How do you hold on to a surface that mixes acidic, basic and neutral side chains with stretches of glycine-bearing loop? That was the problem posed to a nanobody by this site on an Alphaproteobacteria protein annotated as a drug:proton antiporter. Every structure and binding effect described here was computed, so each is a plausible guess and none is a measurement.

The target sequence: MSLSISVTEDLETCFALRHQVFVEEQGVPVEEEQDALDGSATHLLALQDGVPVGTARIVFNGNTAKIGRVCVLSSTRGTGLGAKLIEAAVDAARARPGVTKAKLGAQIHALGFYEKLGFTAFGPVYDDAGIDHRDMVRDFT

The starting nanobody: QLQLVESGGGLVQAGGSMRLSCAASRNIADMLVGWHRQAPGKQRELVAKIYGWYITYADSVKGRFTISRDNTKNTVYLQMNSLKVEDTAVYYCAARGYAEDAEYWGQGTQVTVSS

Backbone model:
Amino acid sequence: MSLSISVTEDLETCFALRHQVFVEEQGVPVEEEQDALDGSATHLLALQDGVPVGTARIVFNGNTAKIGRVCVLSSTRGTGLGAKLIEAAVDAARARPGVTKAKLGAQIHALGFYEKLGFTAFGPVYDDAGIDHRDMVRDFT
Amino acid sequence: QLQLVESGGGLVQAGGSMRLSCAASRNIADMLVGWHRQAPGKQRELVAKIYGWYITYADSVKGRFTISRDNTKNTVYLQMNSLKVEDTAVYYCAARGYAEDAEYWGQGTQVTVSS
């Protein structure tokens, strides 16, 4: 069994994974799932034995990497893949000259998961798509 | 870790209404919660699901069934109106977290629609 996680230009596979998880599983309308940032963003793809199983997106703005669109197929949940995908995204962000922090928006019940990955919550609780969130940051300095 | 308990099922005449409840042992506001049903001899099928403000219905129940929730009671509801004999099934509540969470299922509640 082999797992690889890397930056990819294969957007079609990343979008297919996002469609399966966000659109089909969660019910996000298809017209809302992709946005204008997808074309210029950095995308990661996780392959397990050559089969696509997860993806993440990084949008860079100044010294900050915003990690989002993180999803893993339901068959791979509970295996630690989500954590490995986030760490790979952080590694890719750290490698970009001038980037000093990674940020993400976390569902309230997931704060502990991201804290174990070196993120710290900040700012107020806010609603996103009907679910309470807080922003989190991992500072590279 | 998470217990789900369905209630509200029973016998109802065609054209009638019934409300199912799925009570959770802890907060499920950020989980994907769905109602599924299984009629005798058929595969289990999705009826309705809710994730945040996104709601999805099976075509066969659209306009007749409404999923909703009360997060202060950790409860998700299925309001079933204009019931038909073909709605007869065991109805199951399921909840799944977004990442790394297990999928949890209730024991089911029987709904029987008589003509």
């Amino acid at each position: 069994m082999s797992l690889s996680i890397s930056v990819t230009e294969d957007l079609e596979t990343c979008f297919a994974l996002r469609h399966q998880v966000f659109v089909e599983e969660q019910g996000v309308p298809v017209e809302e799932e992709q946005d204008a940032l997808d074309g210029s963003a950095t995308h990661l793809l996780a392959l397990q034995d050559g089969v696509p199983v997860g993806t993440a997106r990084i949008v860079f703005n100044g010294n900050t990497a915003k990690i989002g669109r993180v999803c893993v197929l339901s068959s791979t949940r509970g295996t630690g893949l989500g954590a490995k995908l986030i760490e790979a995204a952080v590694d890719a962000a750290r490698a970009r000259p001038g980037v000093t922090k990674a940020k993400l928006g976390a569902q309230i019940h997931a704060l502990g998961f991201y804290e174990k990955l070196g993120f710290t919550a900040f700012g107020p609780v806010y609603d996103d798509a009907g679910i309470d969130h807080r922003d989190m940051v991992r500072d590279f300095t | 870790q998470l217990q789900l308990v369905e209630s509200g099922g029973g016998l109802v005449q065609a054209g009638g209404s019934m409300r199912l409840s799925c009570a959770a042992s802890r907060n499920i506001a950020d989980m994907l919660v769905g109602w599924h049903r299984q009629a005798p001899g058929k595969q289990r099928e999705l009826v309705a699901k809710i994730y945040g403000w996104y709601i999805t219905y099976a075509d066969s129940v659209k306009g007749r069934f409404t999923i909703s929730r009360d997060n202060t009671k950790n409860t998700v509801y299925l309001q079933m109106n204009s019931l038909k004999v073909e709605d007869t099934a065991v109805y199951y509540c399921a909840a799944r977290g977004y990442a790394e969470d297990a999928e949890y299922w209730g024991q089911g509640t029987q709904v029987t629609v008589s003509s």

Numbering runs sequentially along each chain, without an antibody scheme. Each trial edited the best design so far, called the parent sequence, and was compared with it.

Trial 1 changed W to H at position 53, in CDR2, and R to H at position 96, in CDR3. The pair was predicted to improve binding greatly. The starting nanobody had no reliable placement on the target, but now H53 lay against the target's A129 and formed a backbone-to-backbone hydrogen bond with it, while H96 grazed target residues E25 and R77. Smaller side chains may have let the loops settle, though neither edit could be credited alone. Both were carried forward.

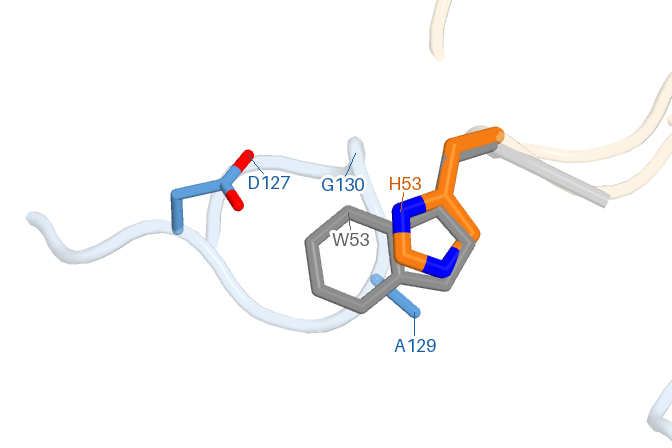
W to H at position 53, with the old side chain in gray, the new one in orange and target residues D127, A129 and G130 in blue. Dashes in these pictures mark polar contacts in a single prediction; the text counts only contacts that most of the models share.

Trial 2, Y to T at position 54 with Y to H at position 98, was predicted to impair binding severely. In the parent sequence, Y54 of CDR2 covered the target's G27, V28, P29 and A129 and hydrogen-bonded to its E32. Y98 of CDR3 rested on target residues E25, Q26 and R77, with a hydrogen bond to E25. The variant could not be placed with confidence, perhaps because smaller residues could not supply both a broad ring and a far-reaching hydroxyl.

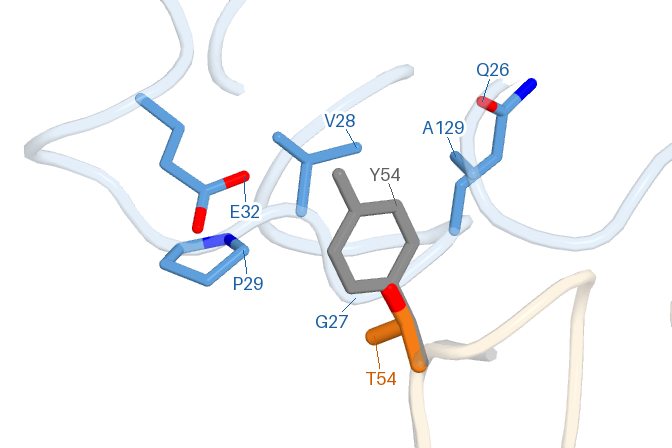
Y to T at position 54, laid onto the parent's pose beside target residues G27, V28, P29, E32 and A129.

Trial 3 made L to D at position 32, in CDR1, and Y to N at position 51, in CDR2. Predicted binding fell sharply. The binder's L32 had brushed the target's E25, so aspartate there risked charge repulsion. Y51 had lain on target residues Q26 and I131 and hydrogen-bonded to Q107, a span probably beyond asparagine. No dependable pose emerged to separate these explanations.

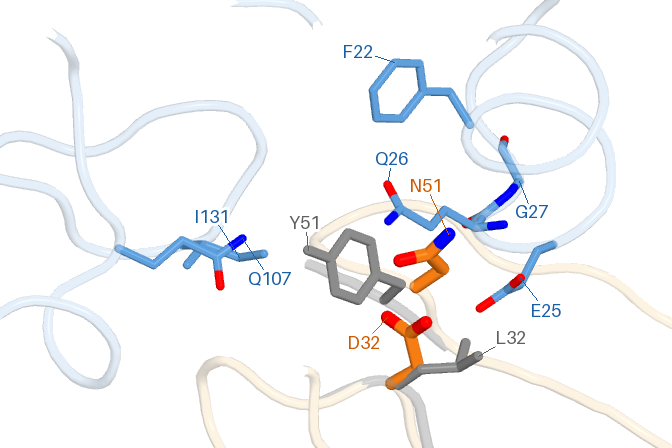
Y to N at position 51 and L to D at position 32, laid onto the parent's pose near target residues E25, Q26, Q107 and I131.

In trial 4, G to Y at position 52 and H to Q at position 96 were predicted to impair binding heavily. G52 had sat lightly against the target's A129, G130 and I131, where a large ring may not have fitted. H96 had made only glancing contacts, but with no credible pose for the variant, its replacement could have mattered too.

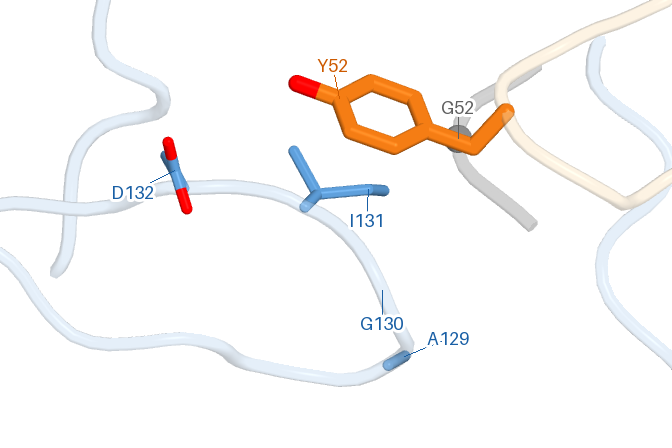
G to Y at position 52, with target residues A129, G130, I131 and D132.

Trial 5 combined Y to N at position 54 with Y to V at position 98, and predicted binding was again far worse. The nanobody had no settled placement. Asparagine offered little surface to cover the target's G27 to P29 loop, and valine had no hydroxyl for the target's E25, so either loss was a plausible cause.

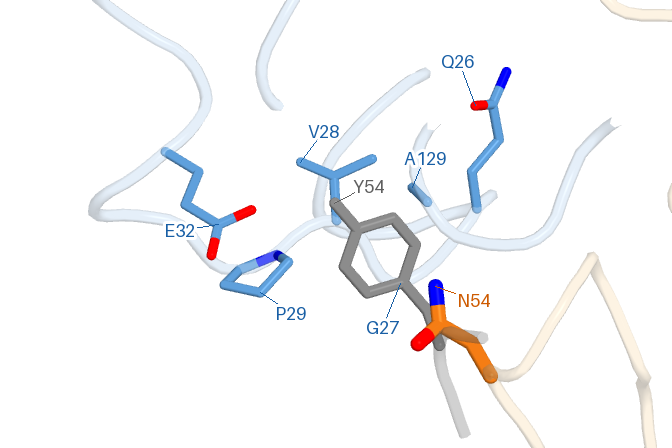
Y to N at position 54, with target residues G27, V28, P29, E32 and A129.

Trial 6, G to S at position 52 and Y to E at position 54, was predicted to impair binding greatly. The variant's pose was uncertain. Glutamate put a negative charge where tyrosine had hydrogen-bonded to the target's acidic E32, a likely mismatch, and serine may have crowded the target loop at A129 and G130.

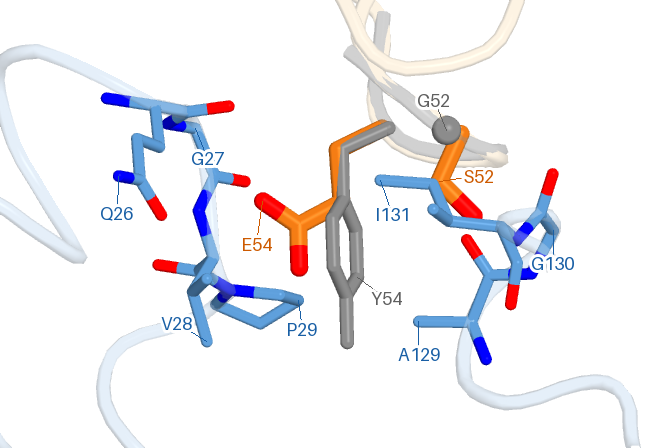
Y to E at position 54 and G to S at position 52, laid onto the parent's pose near target residues V28, P29, A129, G130 and I131.

Trial 7 changed N to S at position 27, in CDR1, and D to Y at position 101, in CDR3, with a large predicted loss of binding. N27 had leaned on the target's H109, while D101 had lain against the target's R77 and hydrogen-bonded to the backbone of G78. No trustworthy pose remained. A small acid plausibly suited that arginine-bearing loop better than a bulky ring, though the edits were not tested apart.

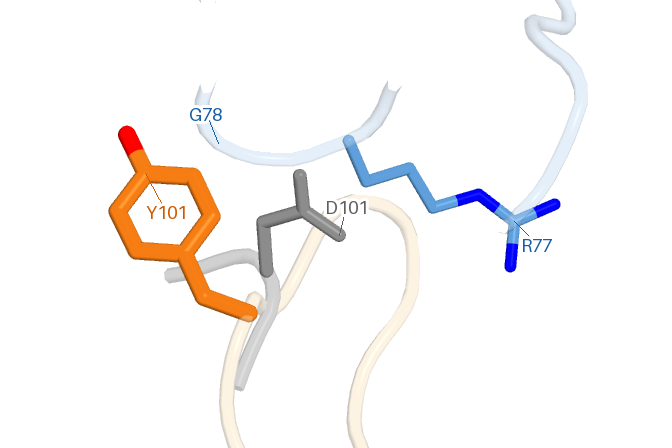
D to Y at position 101, with target residues R77 and G78.

Trial 8 paired N to S at position 27 with H to R at position 53, and was predicted to improve binding. R53 kept the packing and backbone hydrogen bond with the target's A129 and added a salt bridge to its E32. The binder's Y98 also gained a hydrogen bond to the target's Q26, while S27 only skimmed the target's H109. The new charge pair seemed the likeliest cause, and the tolerance of serine here cast suspicion on Y101 in trial 7. Both edits entered the parent sequence.

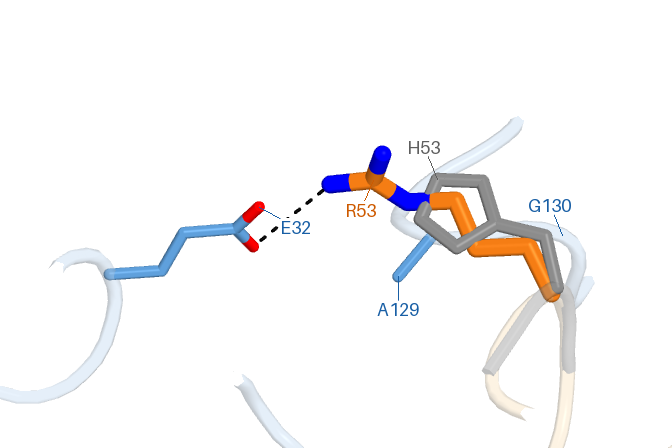
H to R at position 53, with target residues E32, A129 and G130.

In trial 9, S to N at position 27 and H to L at position 96 were predicted to impair binding badly. Several contacts actually grew: N27 packed against the target's H109 with a backbone hydrogen bond, L96 pressed on the target's R77, and the binder's D30 and L32 made new contacts. However, Y98 lost its packing on the target's E25 and its hydrogen bonds to E25 and Q26. That loss may have outweighed the gains.

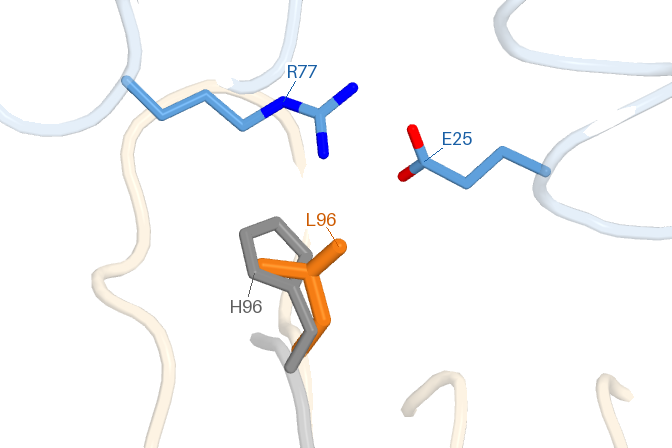
H to L at position 96, with target residues E25 and R77.

Trial 10 brought Y to R at position 51 and Y to H at position 98, and predicted binding dropped steeply. The variant lacked a reliable pose. Flexible, charged arginine was probably a poor substitute for a ring lying on the target's Q26 and I131, and histidine may have been too short to keep the hydrogen bonds to the target's E25 and Q26.

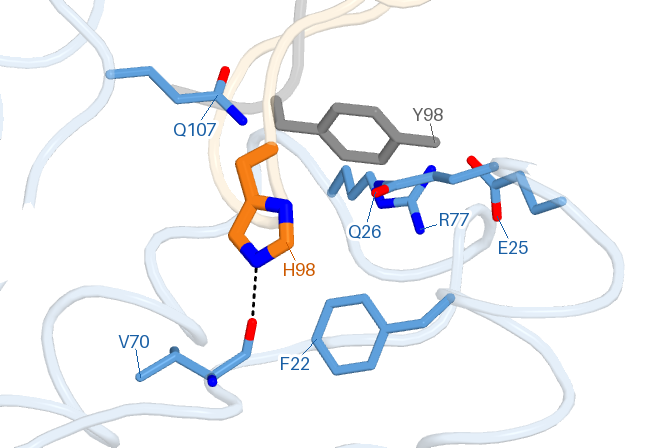
Y to H at position 98, with target residues including E25, Q26 and R77.

Trial 11, D to N at position 30 and D to V at position 101, was predicted to impair binding severely. D30 of CDR1 had rested on the target's H109, and D101 on its R77. Both edits removed a negative charge, and no convincing placement survived, suggesting that at least one of these acids complemented its neighbor.

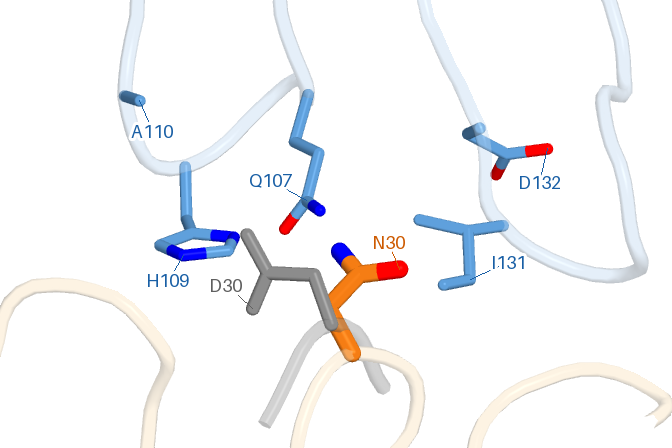
D to N at position 30, with target residues Q107, H109, A110, I131 and D132.

Trial 12 made G to D at position 97 and A to V at position 99, both in CDR3. Together they were predicted to improve binding. V99 sat on the target's A110 as alanine had, and the binder's L32 now packed against the target's E25. Position 97 had no lasting target contact before or after. Valine may have filled the space better, or aspartate may have steadied the loop, but the contacts did not settle it. Both edits were kept.

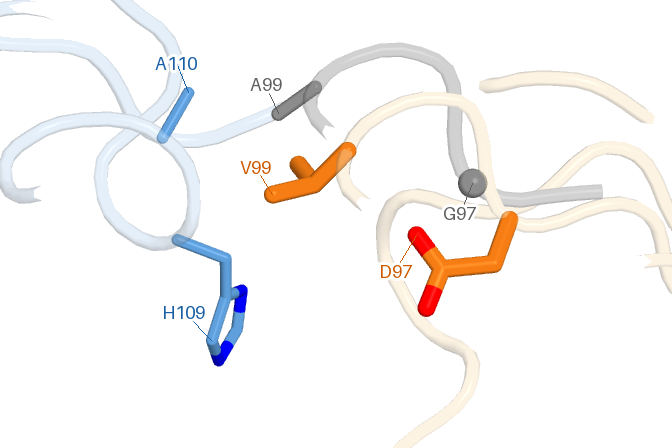
A to V at position 99 and G to D at position 97, with target residues H109 and A110.

In trial 13, Y to F at position 98 and V to L at position 99 were predicted to impair binding greatly. F98 kept the ring's packing but lost the hydrogen bond to the target's E25. L99 reached beyond A110 to the target's H109 and F113, while the binder's L32 and D101 stopped packing against target residues E25 and G78, respectively. The missing hydroxyl, the extra bulk or both may have been responsible.

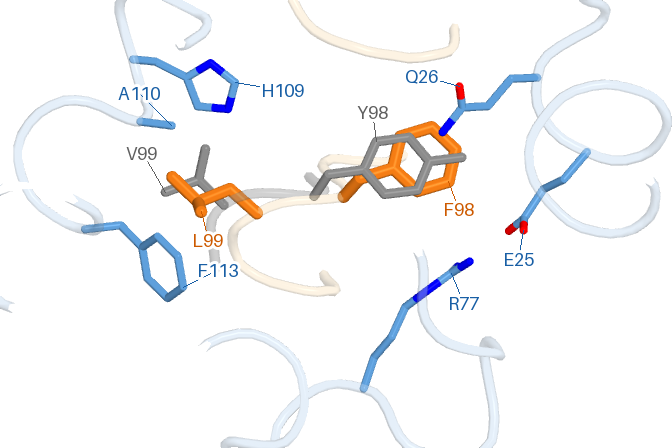
Y to F at position 98 and V to L at position 99, with target residues E25, Q26, R77, H109, A110 and F113.

Trial 14 changed Y to F at position 51 and R to F at position 53, leaving predicted binding much weaker. Both phenylalanines preserved the earlier packing, and the backbone hydrogen bond to the target's A129 held. Gone were the hydrogen bond to the target's Q107 and the salt bridge to its E32, which suggested that packing alone was not enough.

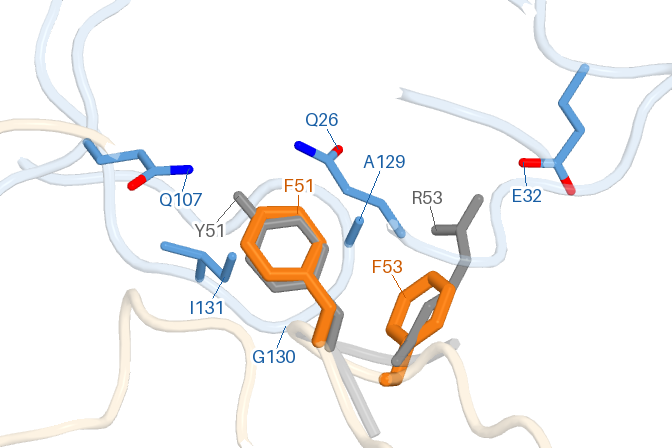
Y to F at position 51 and R to F at position 53, with target residues Q26, E32, Q107, A129 and I131.

Trial 15, D to L at position 30 and Y to W at position 54, was predicted to impair binding heavily. L30 lay against the target's H109 and I131 but lost the hydrogen bond to H109. W54 covered the same loops as tyrosine and touched the target's E32 without hydrogen-bonding to it. Although V99 also gained contact with the target's H109, the added packing apparently did not repay the lost polar bonds.

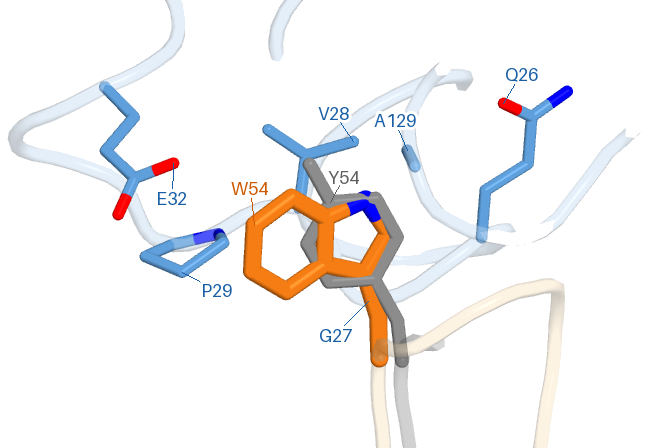
Y to W at position 54, with target residues G27, V28, P29, E32 and A129.

Trial 16 combined R to I at position 53 with D to G at position 101, at a large predicted cost to binding. No clear pose was found. Isoleucine could not form a salt bridge with the target's E32, and glycine had no side chain to offer its R77 and G78, so both edits may have contributed.

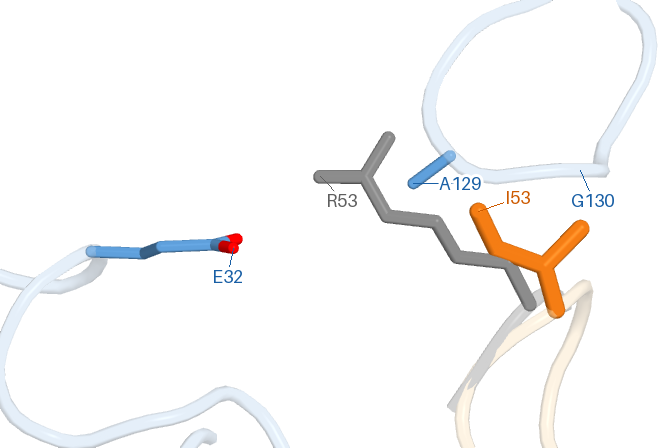
R to I at position 53, laid onto the parent's pose beside target residues E32, A129 and G130.

The best design overall came from trial 12. It differed from the start by S27, R53, H96, D97 and V99, had a confidently modelled interface, and was predicted to bind far better.

Its sequence: QLQLVESGGGLVQAGGSMRLSCAASRSIADMLVGWHRQAPGKQRELVAKIYGRYITYADSVKGRFTISRDNTKNTVYLQMNSLKVEDTAVYYCAAHDYVEDAEYWGQGTQVTVSS

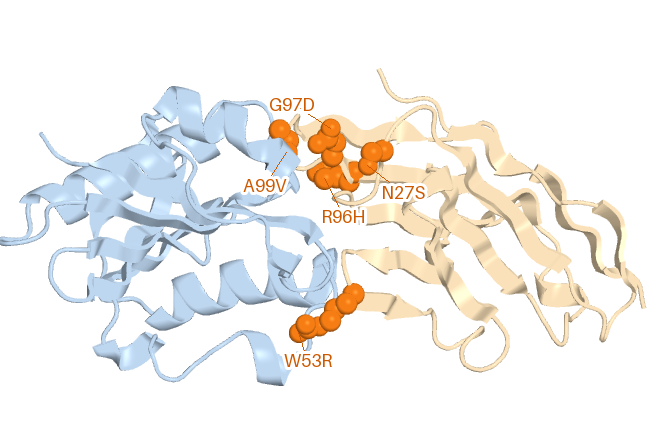
The whole final complex, with the target in pale blue, the binder in pale orange and side chains that differ from the start as orange spheres.

For this target, the predictions favored tyrosines that both packed and hydrogen-bonded, with binder positions 51, 54 and 98 reaching the target's Q107, E32 and E25, respectively. Around them they favored arginine at 53 for the target's E32, aspartate at 30 for its H109, and aspartate at 101 for its R77 and G78. The best design also had H96 hydrogen-bonded to the target's R77, L32 on its E25, a compact V99 on its A110, and the untested K49 bonded to the backbone of its E24 and E25. Because edits came in pairs, each single preference remained an inference. The changes to avoid, by these predictions, were shrinking the tyrosines, removing those charges, adding a side chain at the binder's G52, and trading hydrogen bonds for hydrophobic bulk.